Side-chain swaps in a nanobody against an Enterococcaceae protein

The target was a heavy metal-binding domain-containing protein from Enterococcaceae, possibly a single domain of it.

Target sequence: MSTHEQNQDYYVKEILLSTGNVNRPYIVRDIAFATETFDLDVFNESSDLNELLSGVKQQLKERAASYGASAVINCHFDHNHINDGEHKYIKIFAYGTIVQYTQTTIG

Starting nanobody, numbered sequentially along the chain: EVQLVESGGGLVQPGGSLRLSCTASGMISEIYLMGWYRQAPGNQRELAATIVNSGITIYADSVKGRFTISRDKNTVYLQMNSLKPEDTAVYYCHLFAELPGEPARDYWGQGTQVTVSS

This is the structural model for those sequences.
């Protein structure tokens, strides 16, 4: 597609996702959040959960990238089983705090 | 269809308090989070506060300690204390929710003006 889309993919790869805090000064820009739904059999058959959840993780990073942000911290990943009467699904809800670092660390 | 009905804005003196409320109505299957964003003239819209369906809250640094977000089912509240002129903005209710048969998406209110002035 366009060069703009390739540049966005590059910036997104640089965004840190952390399930905890970071030891750097920052300001809060926004919250990132995403959902994704899987067929229960596909989810249970996955041999690599990190690969399976890459879509949800990408969505968090893409939301952060729109702010030029440094990281998404304190990320949470929740799941629910859903049965609509005919099919069973697992739904992932993920969220975290979009932060931008305010200082260069001198070490 | 989803409707967000906001109330509680107005004019208040510095140091005063206001309480915003926003009720989400319509056929909603799941509310993941609700929150408030604000936009002053000439500025970008910014997060003020969000509450997740688990009860976890997230605040902008500029309002932390002065604003308190809470939720009761489909209604979100923002208690704004120790208001400053810098808090003057249009406050927008935000909803991230799933309607039946549709993927989750963002919904926004029309905005309510908060003015902090002598």
């Amino acid at each position: 597609m366009s060069t703009h889309e390739q540049n966005q993919d590059y910036y997104v790869k640089e965004i840190l996702l952390s399930t905890g805090n970071v030891n750097r000064p920052y300001i809060v820009r926004d919250i990132a959040f995403a959902t994704e739904t899987f067929d229960l059999d596909v989810f249970n058959e996955s041999s690599d959960l990190n690969e399976l959840l890459s879509g949800v993780k990408q969505q968090l990073k893409e939301r952060a990238a729109s702010y030029g942000a440094s990281a998404v911290i304190n990320c949470h990943f929740d799941h629910n089983h859903i049965n609509d009467g005919e099919h069973k699904y697992i739904k992932i809800f993920a969220y975290g705090t979009i932060v931008q670092y305010t200082q260069t660390t001198i070490g | 269809e989803v409707q967000l009905v906001e109330s509680g804005g107005g004019l208040v003196q510095p140091g005063g308090s206001l309480r915003l409320s926003c009720t989400a109505s319509g056929m909603i299957s799941e509310i993941y989070l609700m929150g408030w964003y604000r936009q002053a003239p000439g500025n970008q819209r910014e997060l003020a506060a969000t509450i997740v369906n688990s009860g976890i809250t997230i605040y902008a640094d500029s309002v932390k300690g002065r604003f308190t977000i809470s939720r009761d089912k489909n209604t979100v509240y923002l208690q704004m204390n120790s208001l400053k002129p810098e808090d003057t903005a249009v406050y927008y209710c935000h909803l991230f929710a799933e309607l039946p048969g549709e993927p989750a998406r963002d919904y926004w209110g029309q905005g309510t003006q908060v003015t902090v002035s002598s």

All structures and binding changes were computational predictions, and none was measured in the lab.

Introducing leucine in place of Glu98 and arginine in place of Ala104 into the binder's CDR3 sharply decreased its predicted affinity. Glu98 had formed a salt bridge with target Lys91, while Ala104 only grazed target Thr35. The mutant could not be placed reliably. Leucine cannot pair with lysine, and arginine may have added repulsion. The starting design remained the incumbent.

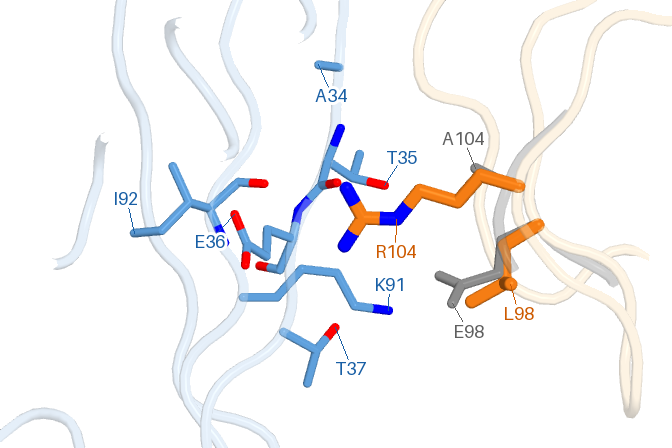
Leu98 and Arg104 overlaid on the earlier pose near target Thr35 and Lys91, with old side chains gray, new ones orange and target residues blue. In every panel, a dashed line is a polar contact in that particular model; the text counts only contacts that most of the models share.

For this binder, isoleucine in place of Tyr32 and valine in place of Thr50 were predicted to hinder binding severely. Tyr32 in CDR1 had rested against target Thr35 and Phe93, and Thr50 in CDR2 against target Ile31. No dependable pose emerged. Valine roughly preserves threonine's shape, so the lost aromatic ring was the likelier cause.

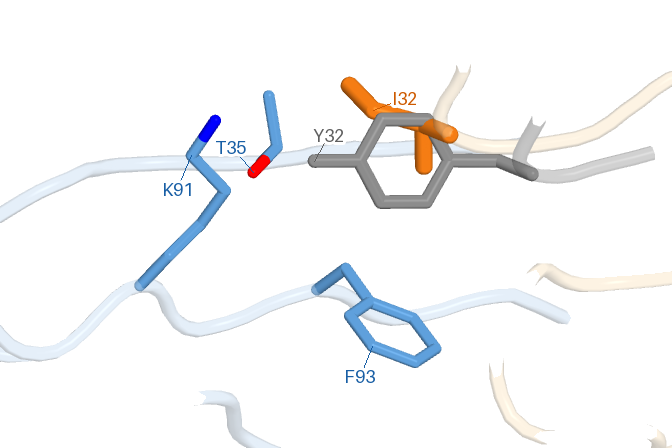
Ile32 beside target Thr35, Lys91 and Phe93.

Predicted affinity following glutamine in place of Thr50 and valine in place of Ser54 turned out far lower. In CDR2, Thr50 had met target Ile31 and Ser54 had just reached target Tyr95. The mutant's position was uncertain, but a long polar glutamine plausibly suited the hydrophobic Ile31 poorly.

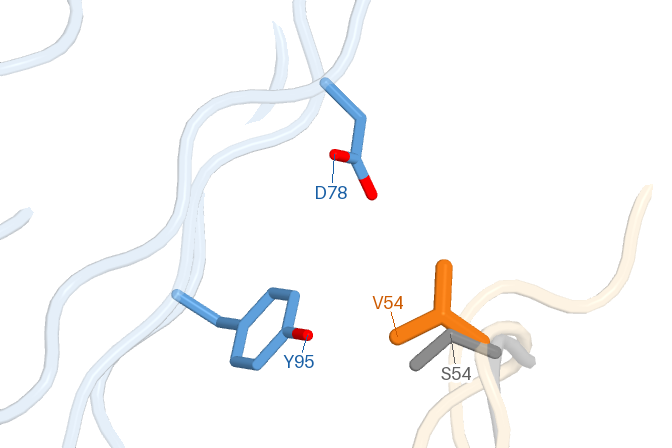
Val54 overlaid on the earlier pose near target Asp78 and Tyr95.

Summary for tyrosine in place of Glu98 and tryptophan in place of Asp106: a large predicted setback. These CDR3 acids had paired with target Lys91 and Arg63 respectively, and Asp106 also lay against target Phe33. Neutral rings could replace neither salt bridge, which may explain why no trustworthy complex formed.

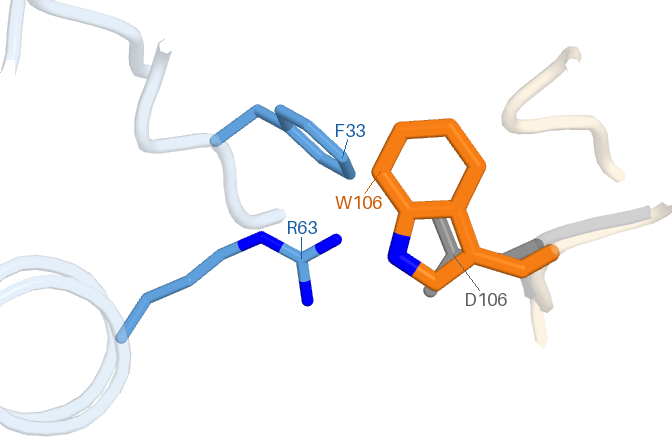
Trp106 overlaid on the earlier pose near target Phe33 and Arg63.

With serine in place of Tyr32 and tryptophan in place of Ser54, the binder's predicted affinity fell steeply, and its placement became unclear. Serine was probably too small to cover target Thr35 and Phe93 as the tyrosine had, while tryptophan may have crowded the edge by target Tyr95.

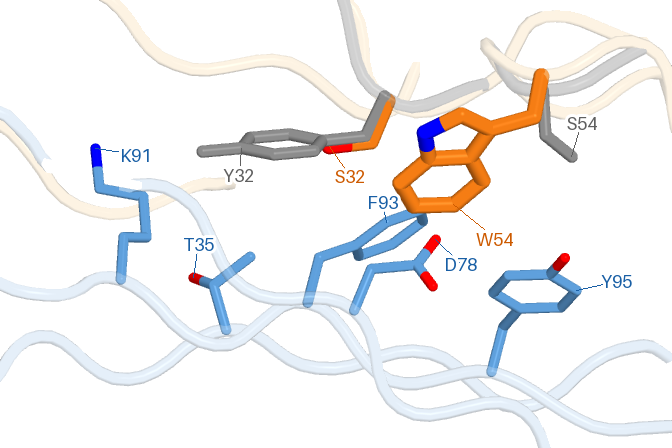
Ser32 and Trp54 overlaid on the earlier pose near target Thr35, Phe93 and Tyr95.

Given proline in place of Ser54 and tryptophan in place of Phe96, the binder was expected to bind much worse. Phe96 in CDR3 had nestled against target Phe33, Thr35 and Phe93. The mutant found no convincing pose. Tryptophan may have overfilled that space, or proline may have distorted CDR2.

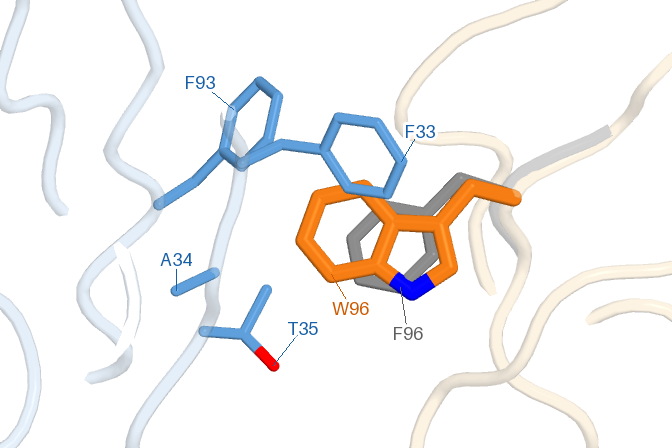
Trp96 overlaid on the earlier pose among target Phe33, Ala34, Thr35 and Phe93.

Introducing leucine in place of both Ser54 and Ile56 greatly decreased predicted affinity and left the docking unresolved. Binder Ile56 had leaned on target His76 and Tyr95, and Ser54 had brushed the same tyrosine. These modest CDR2 contacts did not explain so large a loss.

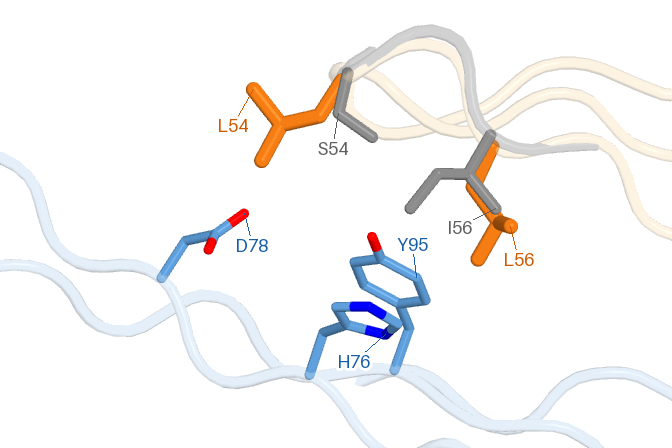
Leu54 and Leu56 overlaid on the earlier pose near target His76, Asp78 and Tyr95.

For this binder, tyrosine in place of Leu33 and asparagine in place of Ile58 strongly hindered modelled binding. Leu33 in CDR1 had contacted target Phe33, and Ile58 in CDR2 target Ile31. No reliable pose remained. One swap added bulk and the other polarity, and either could have spoiled the hydrophobic fit. The starting design was still the incumbent.

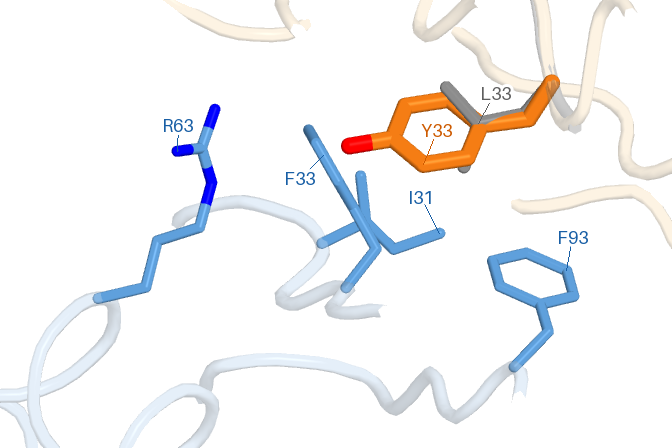
Tyr33 overlaid on the earlier pose near target Ile31, Phe33 and Phe93.

Predicted affinity following phenylalanine in place of Tyr32 and tyrosine in place of Phe96 turned out higher. Binder Phe32 kept the packing on target Thr35 and Phe93 and also reached target Lys91. Binder Tyr96 still lay against target Phe33, Thr35 and Phe93, and now hydrogen-bonded to both the backbone and side chain of Thr35. Binder Glu30 gained a salt bridge to Lys91. Keeping both rings while adding polar contacts probably helped, though neither swap was tested alone. This mutant became the incumbent.

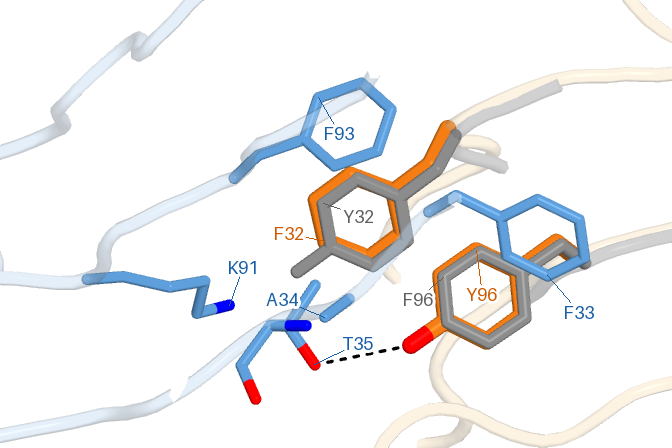
Phe32 and Tyr96 against target Phe33, Thr35, Lys91 and Phe93.

Summary for valine in place of Ile56 and phenylalanine in place of Ile58: a predicted improvement. The shorter Val56 nearly withdrew from target Tyr95, but Phe58 reached that ring while keeping the contact with target Ile31. Its broader hydrophobic face may have outweighed the losses elsewhere in the binder: Ser54's hydrogen bond to Tyr95, Tyr96's to the target Thr35 side chain, and Asp106's packing on target Phe33. Both swaps joined the previous pair in the new incumbent.

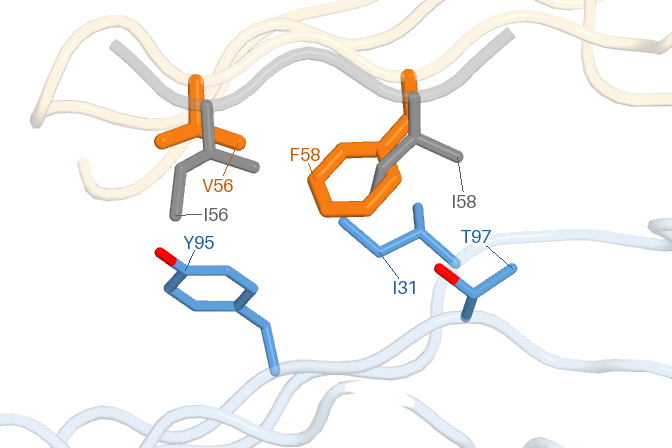
Val56 and Phe58 near target Ile31, Tyr95 and Thr97.

With isoleucine in place of Phe32 and histidine in place of Val52, the binder's predicted affinity fell far below the incumbent's. Phe32 had covered target Thr35, Lys91 and Phe93, and Val52 in CDR2 had sat against target Phe93 and Tyr95. The mutant lacked a credible pose, perhaps because it again lost the ring at 32, or because histidine was too large and polar at 52.

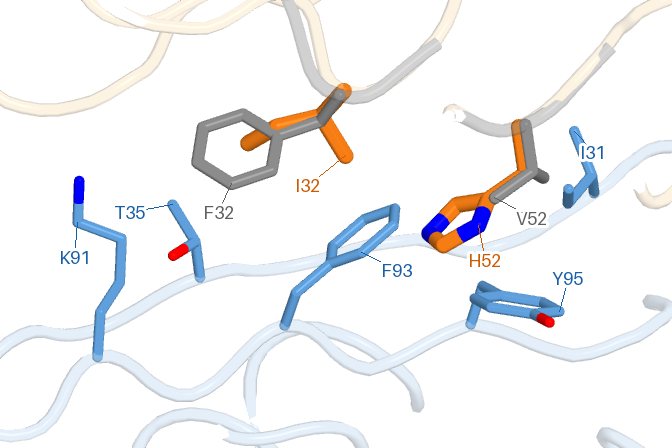
Ile32 and His52 overlaid on the earlier pose near target Thr35, Phe93 and Tyr95.

Given asparagine in place of Phe58 and phenylalanine in place of Asp106, the binder was expected to bind far worse, with no settled orientation. The swaps removed the ring covering target Ile31 and Tyr95 and the acid paired with target Arg63. Either loss could have been responsible.

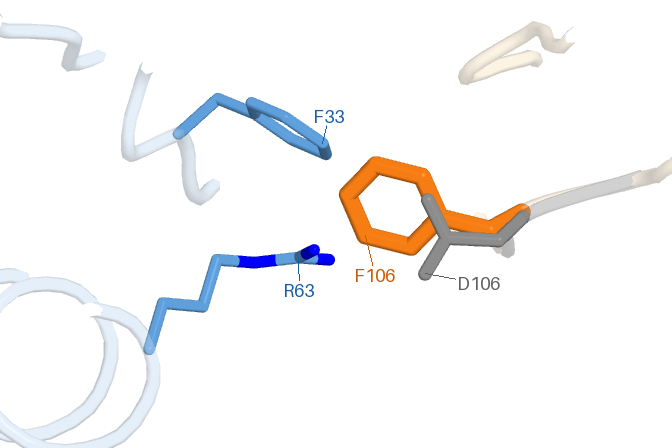
Phe106 overlaid on the earlier pose near target Phe33 and Arg63.

Introducing asparagine in place of Phe32 and threonine in place of Val56 sharply decreased predicted affinity. The complex was too uncertain to interpret. Since Val56 had scarcely met target Tyr95, suspicion fell on the small polar asparagine replacing the ring over target Thr35, Lys91 and Phe93.

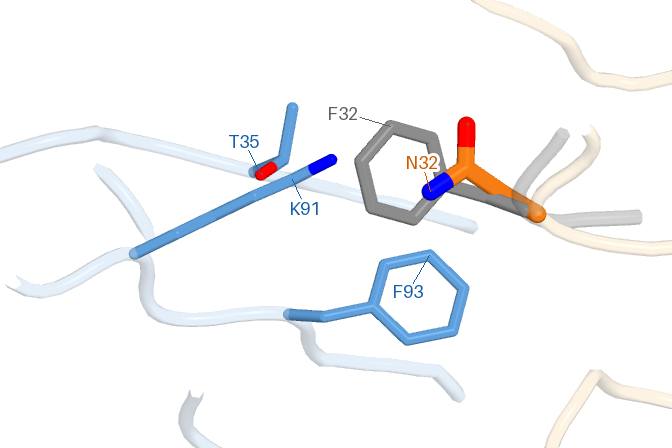
Asn32 beside target Thr35, Lys91 and Phe93.

For this binder, valine in place of Leu99 and serine in place of Pro103 were predicted to be roughly binding-neutral. Neither CDR3 position held a consistent target contact before or after, which probably explained the tolerance. The incumbent was kept.

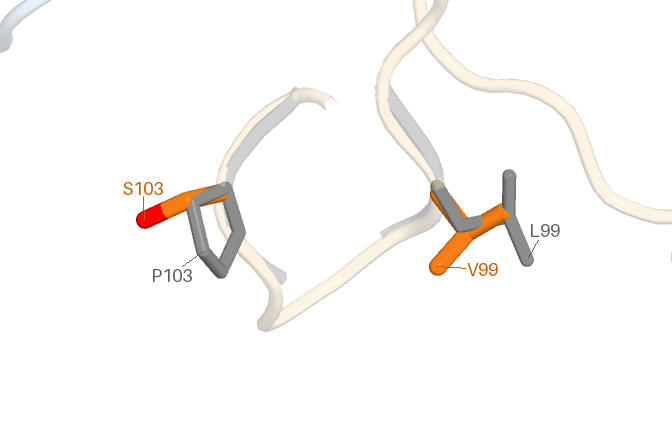
Val99 and Ser103, with no target residue close enough to be drawn.

Predicted affinity following methionine in place of Thr50 and aspartate in place of Val52 turned out much lower. The old residues had packed against target Ile31, Phe93 and Tyr95. The mutant docked differently, with Met50 against target Ile27, Arg29 and Gln100, and Asp52 in a salt bridge with Arg29. A charge was probably unwelcome on the original aromatic patch.

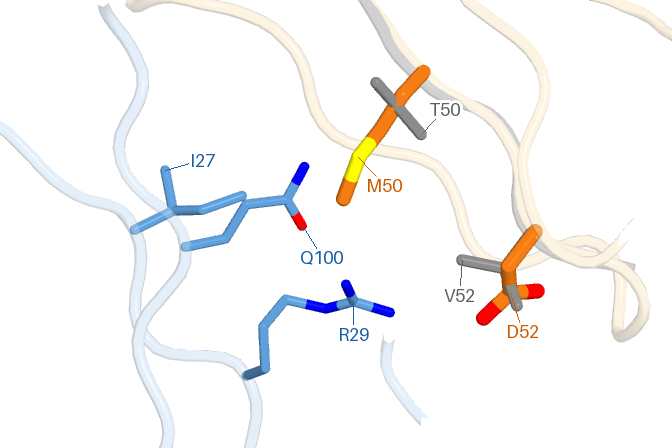
Met50 and Asp52 near target Ile27, Arg29 and Gln100, with the old binder overlaid on the new pose.

Summary for arginine in place of Leu33 and threonine in place of Ser54: a major predicted setback, without a dependable pose. Binder Leu33 had given target Phe33 a compact hydrophobic partner, which a long, charged arginine would imitate poorly. The swap at 54, on the fringe by target Tyr95, may also have contributed.

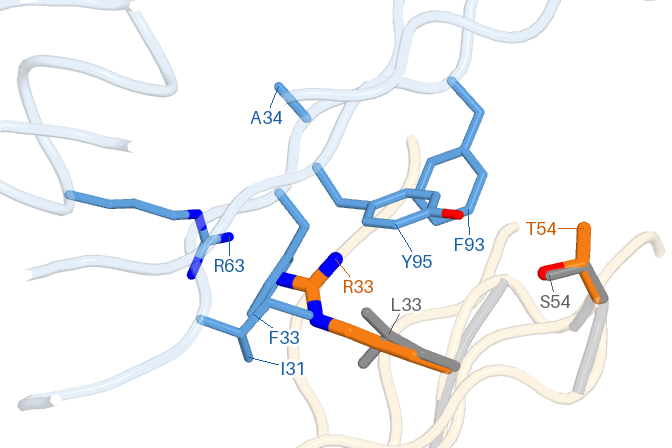
Arg33 and Thr54 overlaid on the earlier pose near target Phe33, Arg63 and Tyr95.

With glutamine in place of Asn53 and leucine in place of Phe58, the binder's predicted affinity held about steady. Gln53 in CDR2 kept the contact with target Phe93. Leu58 stayed on target Ile31 and traded Tyr95 for Val28 and Thr97. Binder Tyr96 regained its hydrogen bond to the target Thr35 side chain, and Asp106 its packing on target Phe33. Position 58 seemed to need hydrophobicity more than a ring. The incumbent stayed.

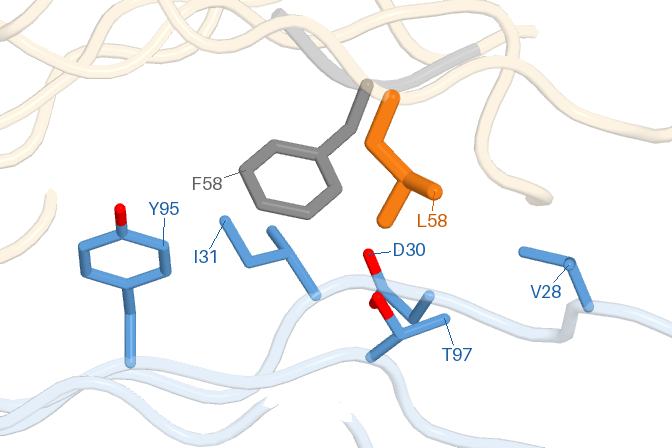
Leu58 among target Val28, Ile31, Tyr95 and Thr97.

Given valine in place of Leu33 and threonine in place of Val52, the binder was expected to bind much worse. Binder Val33 kept target Phe33 and added Phe93, while Thr52 kept target Tyr95 but lost Phe93. Binder Ala104 settled onto target Thr35. A hydroxyl against the aromatic patch may have been costly, but the contacts did not account for the size of the drop.

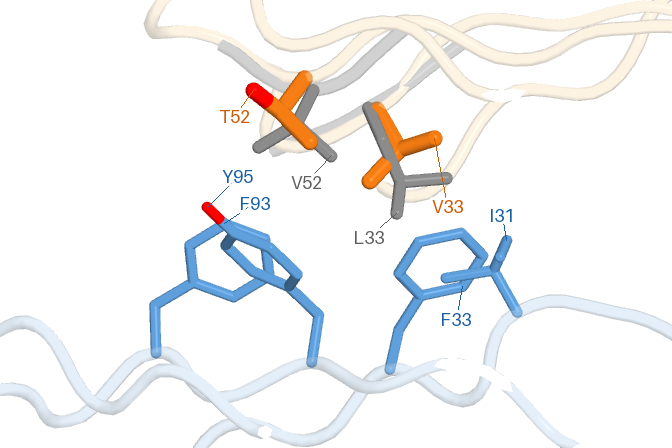
Val33 and Thr52 near target Ile31, Phe33, Phe93 and Tyr95.

The best design overall was the last incumbent, carrying Phe32, Val56, Phe58 and Tyr96. It was predicted to bind better than the start, with moderate confidence in its interface.

Final sequence: EVQLVESGGGLVQPGGSLRLSCTASGMISEIFLMGWYRQAPGNQRELAATIVNSGVTFYADSVKGRFTISRDKNTVYLQMNSLKPEDTAVYYCHLYAELPGEPARDYWGQGTQVTVSS

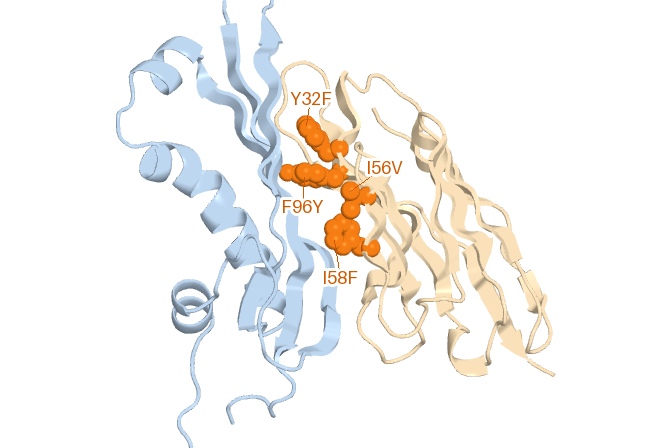
The final complex, with the target pale blue, the binder pale orange and the changed side chains as orange spheres.

The predictions favored a binder that covered the target's strand residues Ile31, Phe33, Thr35, Phe93 and Tyr95 with closely fitted, mostly hydrophobic side chains. On the binder, that meant an aromatic ring at 32, leucine at 33, threonine at 50, valine at 52, phenylalanine or leucine at 58, and tyrosine at 96, able to hydrogen-bond to the target Thr35 backbone. Around this core, binder Glu30 and Glu98 paired with target Lys91, binder Asp106 paired with Arg63 on a target helix, and framework Tyr37 hydrogen-bonded to target Asp30.

Because swaps always came in pairs, the warnings for single positions remained inferences. The predictions disfavored losing the ring at 32, placing polar side chains at 52 or 58, neutralizing 98 or 106, and enlarging 96 to tryptophan. Every mutant that replaced Leu33, Thr50 or Ser54 also fared badly, whereas binder positions 53, 99 and 103 tolerated the changes tried.